# Substitutions in a helical minibinder against a DUF6968 protein

A histidine on one of the target's strands stands out at this site: the binder can both lean against it and hydrogen-bond to its backbone. The target is a DUF6968 domain-containing protein from Gemmatimonadota, and the sequence may be just one domain of it.

Target sequence: MDGAMSYVASVDLVAIDQAGKEVPVVFRVGAPEKVSSEEWRCHVSLDGLQEGLGFIHGADSMQALSLALGLAVTLLREFVARGGRLLYAGEQNKPLDESEWPLESYFGWLGDSPRAT

Starting minibinder, 63 residues: QNLSLFSILSYFLKVVERQFSEIAELVKSGFKDPDYIAKRLRIVARVTEKNLETFKRIIEQNQ

Structure prediction before any mutation:
């Protein structure tokens, strides 16, 4: 039970796999924490899709945050690549095409700059 | 094979490769402070070790 775990960002999703099975997913990231002068950690959660991810470590707070988000995004992209869909939770009474959570609008521009190559 | 675990492992391998490549570029560019290079290598090694501990725990939770 980690209901008391604090976080700095969150989105509640519904994941629908290729077979149509719906699972609630909680995507959360915590404030980076200093472990030592040269080590930080950042908690990330994708409960529902991948349980128990936990702390991702980095050399500074920015790296720990970046790597934690990167792990979650990697798993979310894999889910979508396998035919899955991601929706905002709380929009279950809308058509799927109106409630889709736009993963690449959140994260797609950071690692890919087709205009600048 | 479990594709989710493969994706997590592949992610960590990419992270490690990027982190060491950045240090290698410092050496190639003529950066001259060997104590700084050694410190950077120790930090990357420690961070990698801790992330492998996280990966091991993820494997154990998915057994």
């Amino acid at each position: 039970m980690d209901g008391a775990m604090s976080y700095v960002a969150s989105v509640d999703l519904v994941a629908i796999d290729q077979a149509g099975k719906e699972v609630p997913v909680v995507f959360r990231v915590g404030a980076p924490e200093k472990v030592s002068s040269e080590e930080w950690r950042c908690h990330v959660s994708l409960d529902g899709l991948q349980e128990g991810l936990g702390f991702i470590h980095g050399a500074d707070s920015m790296q720990a945050l970046s790597l934690a988000l990167g792990l979650a995004v990697t798993l979310l992209r894999e889910f979508v690549a396998r035919g899955g869909r991601l929706l905002y939770a709380g929009e279950q009474n809308k058509p799927l095409d109106e409630s889709e959570w736009p993963l690449e609008s959140y994260f797609g521009w950071l690692g890919d700059s087709p205009r600048a190559t | 094979q479990n594709l989710s675990l493969f994706s997590i492992l592949s992610y960590f391998l990419k992270v490690v490769e990027r982190q060491f490549s950045e240090i290698a570029e410092l050496v190639k560019s003529g950066f001259k402070d060997p104590d700084y290079i050694a410190k950077r290598l120790r930090i990357v090694a420690r961070v990698t070790e801790k992330n492998l501990e996280t990966f091991k725990r993820i494997i154990e939770q998915n057994q």

The binder's first helix lies along the target's helical Leu67, Gly70, Leu71 and Leu75, using Ile8, Tyr11 and Val15. Its second helix, including Ile43, Val47, Asn51 and Ile58, follows the target's strand around His57 and the adjoining loops.

All structures and outcomes here come from computer prediction, with no laboratory measurement behind them. Each step substitutes binder residues in the running best and is judged against it.

## Step 1: glutamine 19 to asparagine, valine 47 to asparagine, isoleucine 58 to valine

Gln19 hydrogen-bonds to target Gln63, Val47 rests against target His57 and Gly58, and Ile58 meets target Leu53. The variant is predicted to bind worse and is dropped. The model cannot place it reliably, so its contacts are unknown. Shortening two side chains and making another polar may loosen the fit.

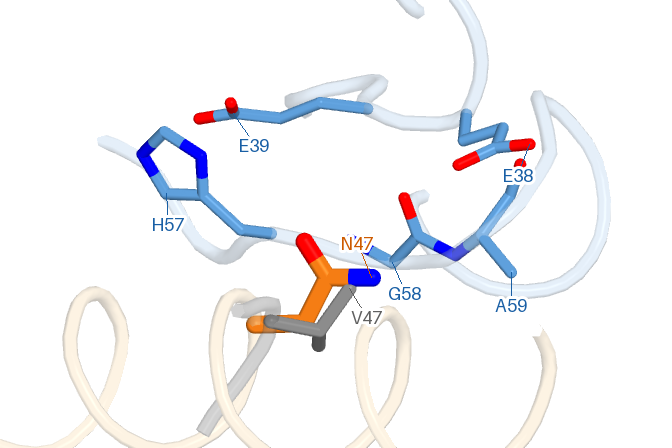
Valine 47 to asparagine near Glu39, His57 and Gly58, with the old side chain gray, the new one orange and target residues blue. Each close-up shows one of several predicted models, with close polar atoms joined by dashes; the text counts only contacts that most of the models share.

## Step 2: serine 7 to isoleucine

Ser7, in the first helix, only grazes target Thr74, Leu75 and Glu78. The substitution is predicted to be helpful and enters the running best. Ile7 settles against target Leu75 and Glu78, probably because a larger, nonpolar side chain covers surface that serine leaves open.

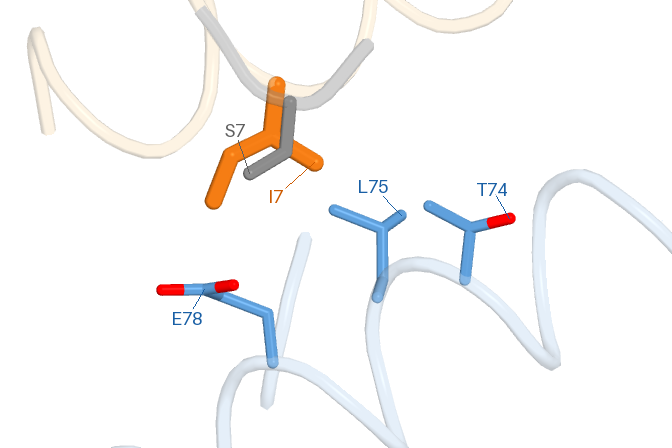
Serine 7 to isoleucine beside target Thr74, Leu75 and Glu78.

## Step 3: lysine 14 to glutamate, arginine 18 to tyrosine, valine 47 to serine

In the first helix, Lys14 brushes target Asp112 and Arg18 forms a salt bridge with it. Val47 covers target His57 and Gly58. Predicted affinity is lower, and the set is discarded. Glu14 and Tyr18 keep no lasting contact, and Ser47 only skims the strand. Lost charge pairing, lost packing or both could be responsible.

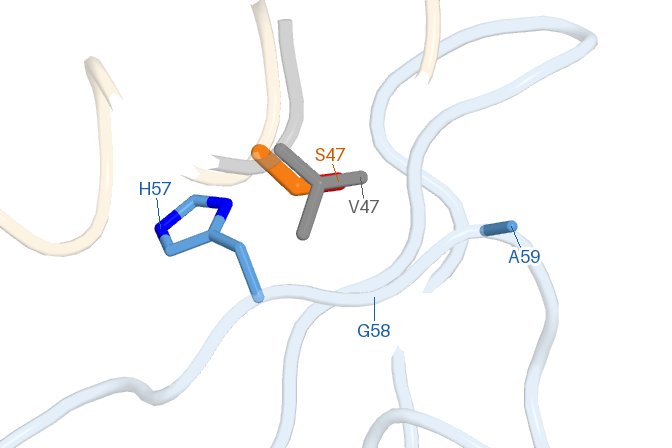
Valine 47 to serine beside target His57, Gly58 and Ala59.

## Step 4: leucine 3 to methionine, serine 4 to threonine, tyrosine 11 to histidine, lysine 39 to tyrosine

Leu3 touches target Arg82, and Ser4 lies near target Gln50 and Leu75. Tyr11 lies over target Gly70, Leu71 and Thr74, hydrogen-bonding to the backbone of Leu67 and Leu71. Lys39, in the second helix, pairs with target Glu38. The combination is computed to be very unfavorable and is rejected. No trustworthy complex emerges, though losing the tyrosine's bonds and the salt bridge are plausible causes.

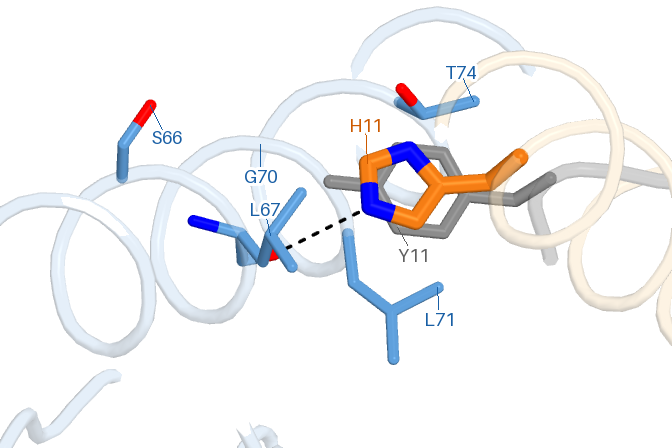
Tyrosine 11 to histidine near target Leu67, Gly70, Leu71 and Thr74.

## Step 5: glutamine 1 to serine, leucine 3 to arginine, valine 27 to alanine, lysine 50 to aspartate

Gln1 and Val27 have no regular target partner. Leu3 meets target Arg82, and Lys50, in the second helix, rests against target Glu39 and His57. The modelled interaction gets stronger, and all four are carried forward.

Arg3 forms a salt bridge with target Glu78 while still touching the like-charged Arg82. Asp50 stays against target His57, close to the like-charged Glu39. Target Glu39 gains contact with Val47 but loses its salt bridge to Arg46. Ser1 and Ala27 remain uninvolved. These mixed changes do not clearly explain the gain.

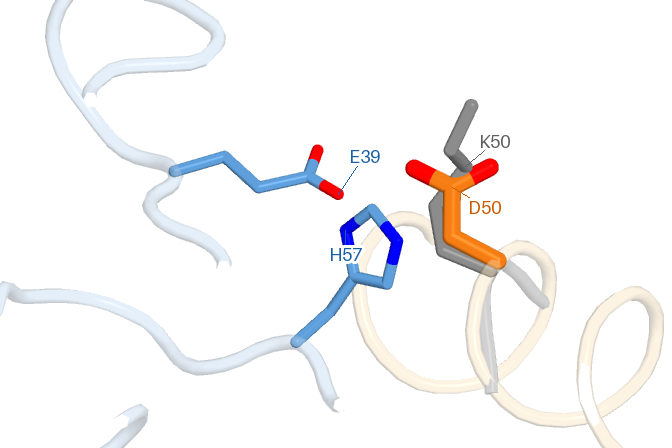
Lysine 50 to aspartate beside target Glu39 and His57.

## Step 6: tyrosine 11 to valine

Tyr11 covers target Gly70, Leu71 and Thr74 and bonds to that helix's backbone. This single substitution is predicted to be harmful, so tyrosine stays. Val11 still touches target Leu71 and Thr74 but loses Gly70 and the hydrogen bonds. Glycine leaves a hollow on a helix surface, and tyrosine probably has the length to fill it and reach the backbone with its hydroxyl.

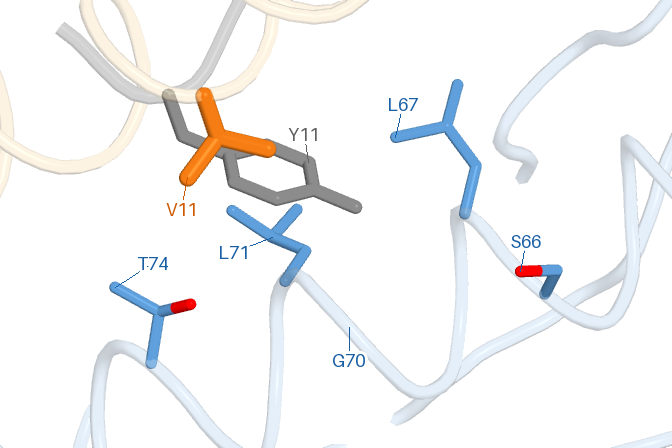
Tyrosine 11 to valine near target Leu67, Gly70, Leu71 and Thr74.

## Step 7: tyrosine 11 to asparagine, arginine 18 to serine, threonine 54 to asparagine

Tyr11 sits over target Gly70, Arg18 is now near the like-charged target Arg115, and Thr54, in the second helix, bonds to the backbone of target Phe55. The variant is predicted to bind much worse and is abandoned.

Asn11 hardly reaches the target helix, Ser18 has no partner, and Phe12 leaves target Ile56. Asn54 bonds to the backbone of target Leu53 and Phe55, and Arg46 regains target Glu39. Such polar gains apparently cannot offset the losses, among which the tyrosine is the leading suspect.

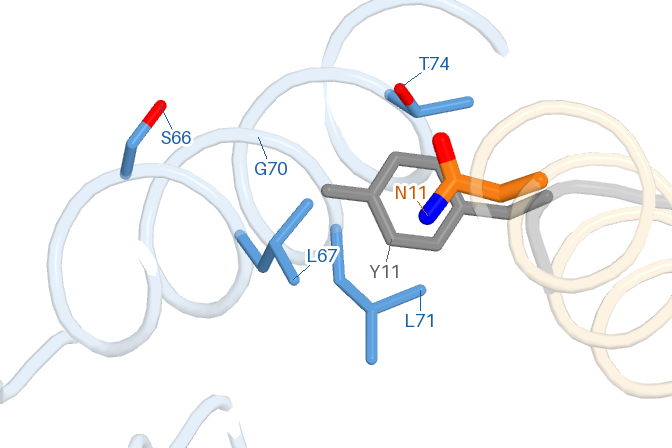
Tyrosine 11 to asparagine near target Gly70, Leu71 and Thr74.

## Step 8: glutamine 19 to asparagine, isoleucine 43 to valine, aspartate 50 to glycine, isoleucine 58 to arginine

Gln19 bonds to target Gln63, Ile43 touches target Glu38 and Ala59, Asp50 meets target His57, and Ile58 meets target Leu53. The modelled interaction gets weaker, so none is kept.

Val43 preserves its contacts, but Asn19 and Gly50 fall short of their partners. Arg58 trades target Leu53 for Gln50 and backbone bonds to Glu51 and Gly52, while Ile8 and Val47 lose some contact. Reduced packing may outweigh the new bonds, and glycine may also destabilize the helix.

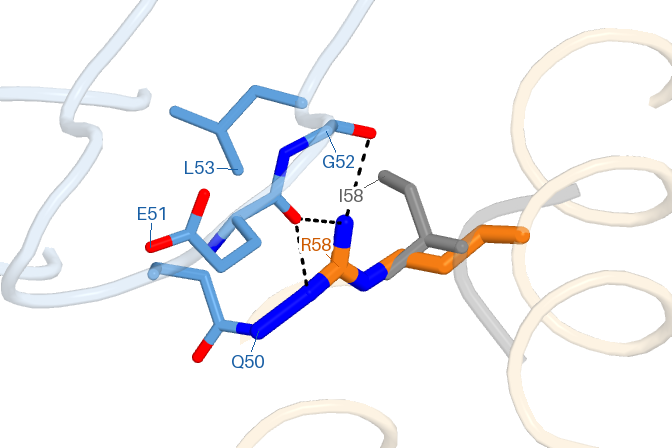
Isoleucine 58 to arginine beside target Gln50, Glu51, Gly52 and Leu53.

## Step 9: arginine 3 to tryptophan, tyrosine 11 to valine, arginine 18 to glutamate, valine 47 to tyrosine

Arg3 pairs with target Glu78, Tyr11 covers target Gly70, Arg18 neighbors target Arg115, and Val47 touches target Glu39, His57 and Gly58. Predicted affinity is far lower, and the running best stands. The binder's placement is too uncertain to interpret. Val11 is unfavorable alone in step 6, and the other substitutions may compound that loss.

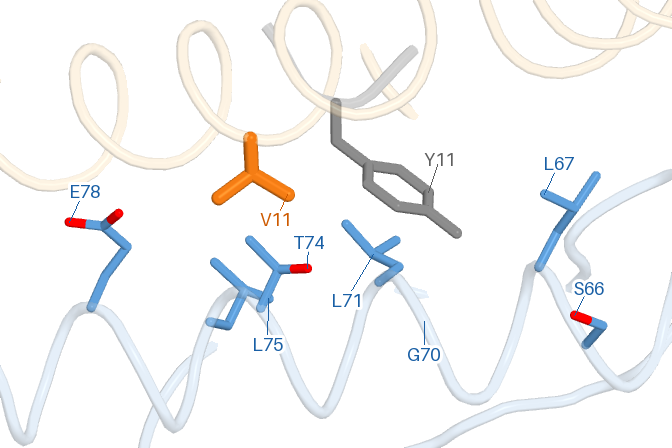
Tyrosine 11 to valine near target Leu67, Gly70, Leu71 and Thr74.

## Step 10: valine 15 to isoleucine, isoleucine 43 to valine, valine 47 to glutamine, threonine 54 to methionine

Val15 touches target Leu67, Ile43 spans target Glu38 and Ala59, Val47 lies against the strand at target His57, and Thr54 bonds to target Phe55's backbone. Together the substitutions are predicted to be very harmful and are set aside.

Ile15 keeps target Leu67, but Val43 loses target Ala59 and Gln47 loses target Glu39. Met54 gives up the hydrogen bond to touch target Leu53, Ile56 and Leu71, while Ile58 loses that Leu53 contact. Methionine may crowd out its neighbor, although it is not tested alone.

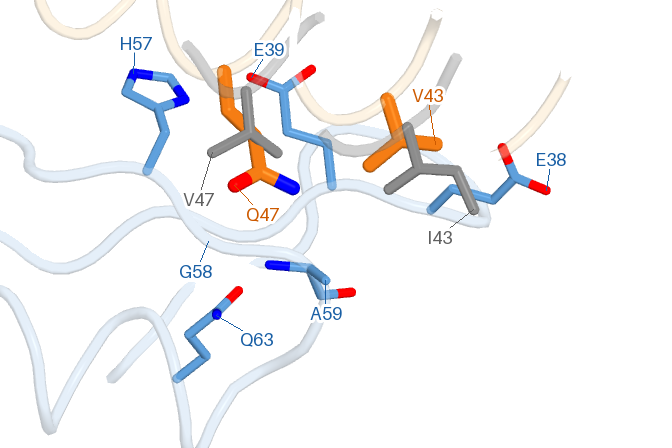
Valine 47 to glutamine and isoleucine 43 to valine near target Glu38, Glu39, His57 and Ala59.

## Step 11: arginine 3 to leucine, phenylalanine 12 to isoleucine, glutamate 17 to tryptophan

In the first helix, Arg3 engages target Glu78 and Arg82, Phe12 touches target Ile56, and Glu17 has no partner. The set is predicted to be harmless but brings no gain, so it is not adopted. Leu3 keeps only target Arg82, and neither Ile12 nor Trp17 holds a contact. The salt bridge and the phenylalanine contact seem dispensable, unless the effects cancel.

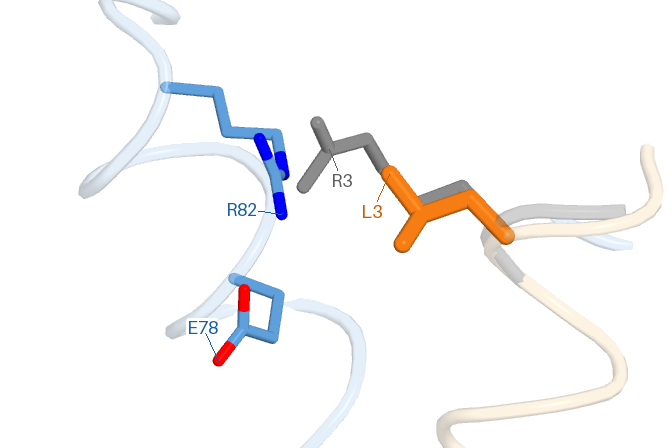
Arginine 3 to leucine beside target Glu78 and Arg82.

## Step 12: glutamine 19 to glutamate

Gln19 hydrogen-bonds to target Gln63. Predicted affinity is about the same, and glutamine remains. Glu19 makes the same bond, suggesting that a polar side chain of this length serves with or without a charge.

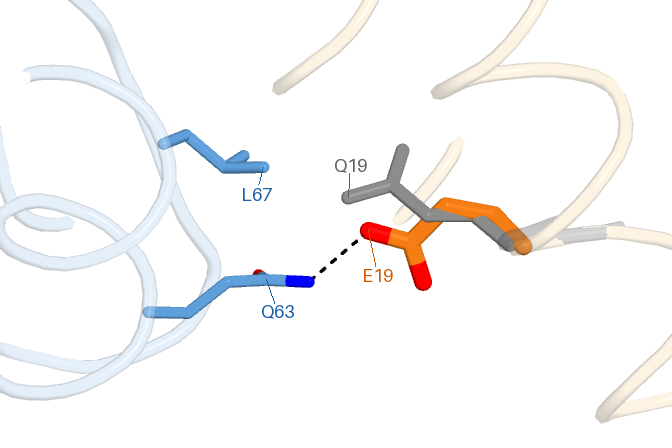
Glutamine 19 to glutamate beside target Gln63 and Leu67.

## Step 13: glutamate 17 to arginine, asparagine 51 to arginine, isoleucine 58 to tyrosine

Glu17 makes no stable contact, Asn51 touches target His57 and bonds to its backbone, and Ile58 meets target Leu53. This variant is predicted to bind far worse and goes no further. The model finds no dependable arrangement. Asparagine's short amide suits a nearby backbone, and larger residues at 51 and 58 may not fit.

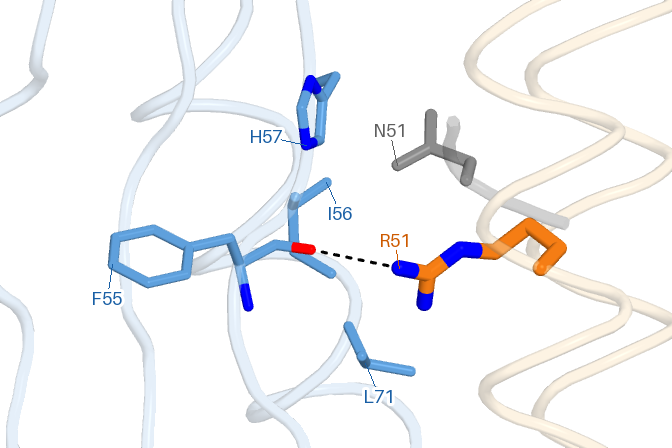
Asparagine 51 to arginine near target Phe55, Ile56 and His57.

## Step 14: serine 10 to arginine, lysine 32 to tyrosine, glutamine 61 to alanine

Ser10, in the first helix, and Lys32, in a loop, have no consistent target contact. Gln61, late in the second helix, touches target Gly52. The trio is computed to be favorable and joins the running best.

Arg10 and Tyr32 remain unengaged and Ala61 only brushes target Gly52, but Asn62 gains a bond to target Glu51's backbone. The smaller alanine may let the helix end settle against this loop, though no substitution can be credited individually.

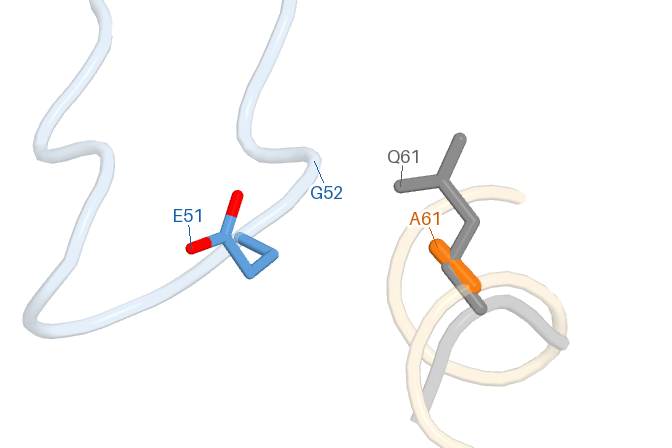
Glutamine 61 to alanine beside target Glu51 and Gly52.

## Step 15: tyrosine 11 to histidine, arginine 46 to phenylalanine, threonine 54 to isoleucine, isoleucine 58 to valine

Tyr11 and Thr54 bond to the target backbone, Arg46 now pairs with target Glu38, and Ile58 meets target Leu53. The modelled interaction weakens, and the variant is dropped.

His11 still covers target Gly70 and Leu71 but bonds to Thr74 instead of the backbone. Phe46 touches target Glu39, Ile54 takes over target Leu53 from the shorter Val58, and Asn62 loses its bond to target Glu51. The lost backbone bonds and salt bridge may matter more than the added packing.

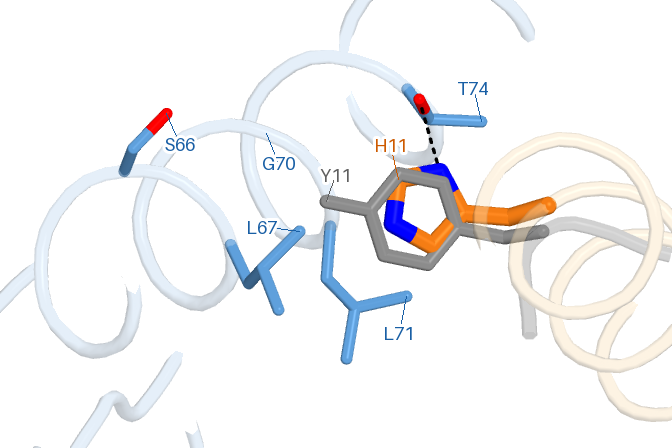
Tyrosine 11 to histidine near target Gly70, Leu71 and Thr74.

## Step 16: tyrosine 11 to leucine, phenylalanine 12 to tyrosine, arginine 46 to leucine, valine 47 to isoleucine

Tyr11 fills the space over target Gly70, Phe12 touches target Ile56, Arg46 pairs with target Glu38, and Val47 lies against target His57. Predicted affinity falls sharply, so nothing is retained. No reliable complex is available to inspect, but leucine can supply neither the tyrosine's hydrogen bonds nor the arginine's salt bridge.

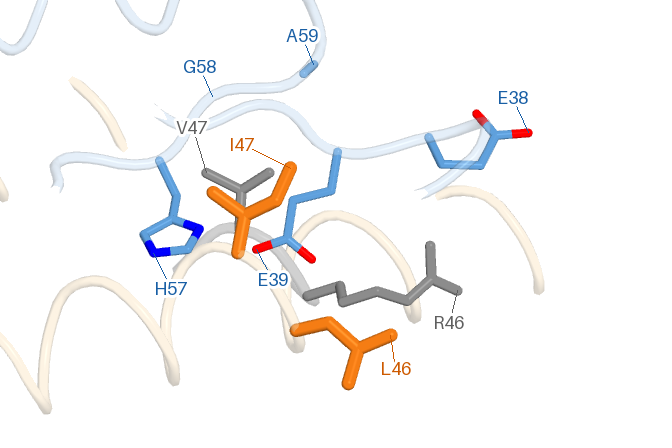
Valine 47 to isoleucine and arginine 46 to leucine near target Glu38, Glu39 and His57.

## Step 17: valine 15 to alanine

Val15 rests against target Leu67. The substitution is predicted to be harmless, with no benefit either, and valine stays. Ala15 scarcely reaches that leucine, but Tyr11 now touches it, which may compensate.

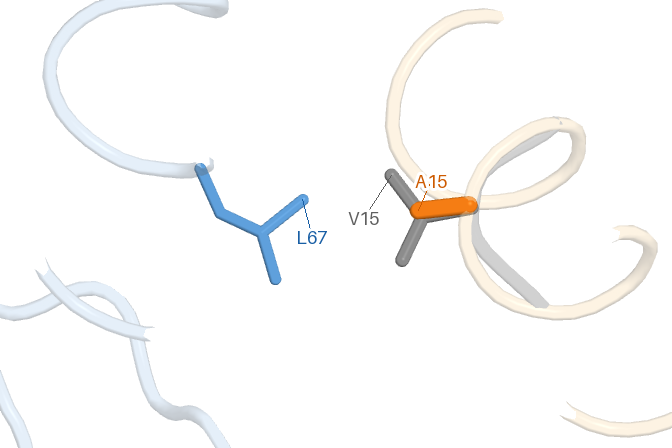
Valine 15 to alanine beside target Leu67.

## Step 18: phenylalanine 12 to glutamine, valine 47 to tyrosine, asparagine 62 to arginine

Phe12 meets target Ile56, Val47 covers target Glu39, His57 and Gly58, and Asn62 bonds to target Gln50 and the Glu51 backbone. The combination is computed to be strongly unfavorable and is rejected.

Gln12 shifts to target Leu67, and Tyr47 adds target Ala59 and a bond to Gln63. Arg62 keeps target Gln50 and swaps Glu51 for a salt bridge with Glu78. However, Ser4 and Ile8 both lose target Gln50, so the larger side chains may gain their contacts by disturbing the overall fit.

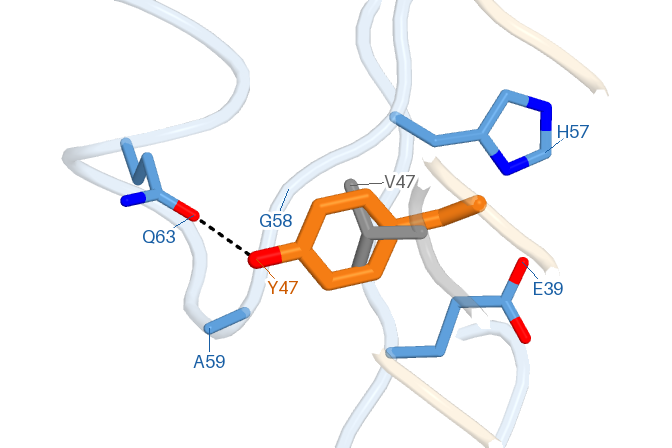
Valine 47 to tyrosine near target His57, Gly58, Ala59 and Gln63.

## Step 19: serine 4 to leucine, isoleucine 7 to phenylalanine, phenylalanine 12 to histidine, asparagine 62 to alanine

Ser4 and Asn62 both bond to target Gln50, Ile7 touches target Leu75 and Glu78, and Phe12 meets target Ile56. The modelled interaction gets much weaker, and the running best is unchanged.

Leu4 and Ala62 lose the hydrogen bonds, Phe7 keeps only target Glu78, and His12 has no partner. Ile8 also loses target Gln50, Leu71 and Leu75, suggesting that bulk at 4 and 7 lifts the first helix away.

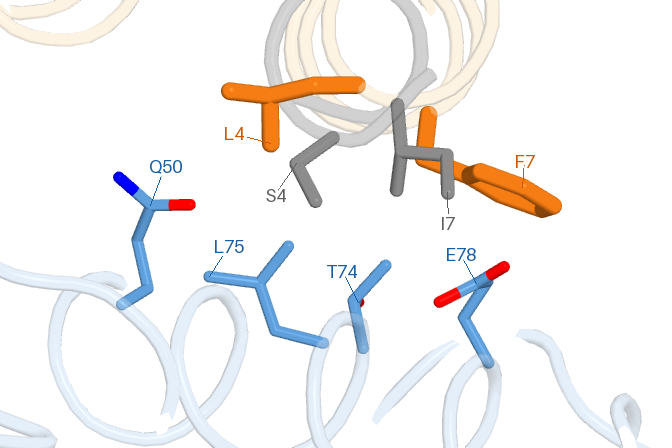
Isoleucine 7 to phenylalanine and serine 4 to leucine near target Gln50, Leu75 and Glu78.

## The resulting design

The best design overall combines steps 2, 5 and 14. It is predicted to bind far better than the start, and its interface is modelled with confidence.

Final sequence: SNRSLFIILRYFLKVVERQFSEIAELAKSGFYDPDYIAKRLRIVARVTEDNLETFKRIIEANQ

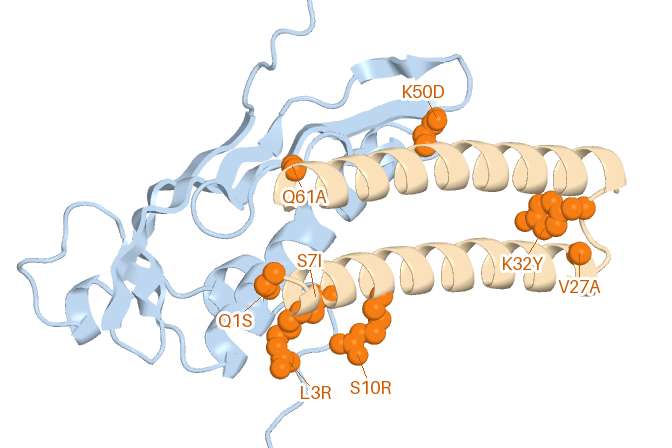
The whole final complex, with the target pale blue, the binder pale orange and side chains that differ from the start as orange spheres.

## What the predictions favor

Along the target helix, the predictions favor tyrosine at binder position 11, covering target Gly70 and bonding to the backbone, and isoleucine at 7, against target Leu75. Single substitutions support both choices. Ile8, never varied, covers target Leu71 and Leu75.

Along the target strand and loops, they favor compact nonpolar residues at binder positions 47 and 58, with short polar ones at 51, 54 and 62 to bond to the backbone. Ser4 and Asn62 engage target Gln50, and Lys39 and Arg46 pair with target Glu38. This evidence is weaker because it comes from combined substitutions.

Binder position 15 tolerates alanine, 19 accepts glutamate, and 3 and 12 appear to allow some variation. The predictions argue against replacing Tyr11, trading backbone bonds for nonpolar contact, or adding bulk at 4, 7, 47, 51 or 58. New contacts repeatedly accompany lower predicted affinity when existing ones are lost.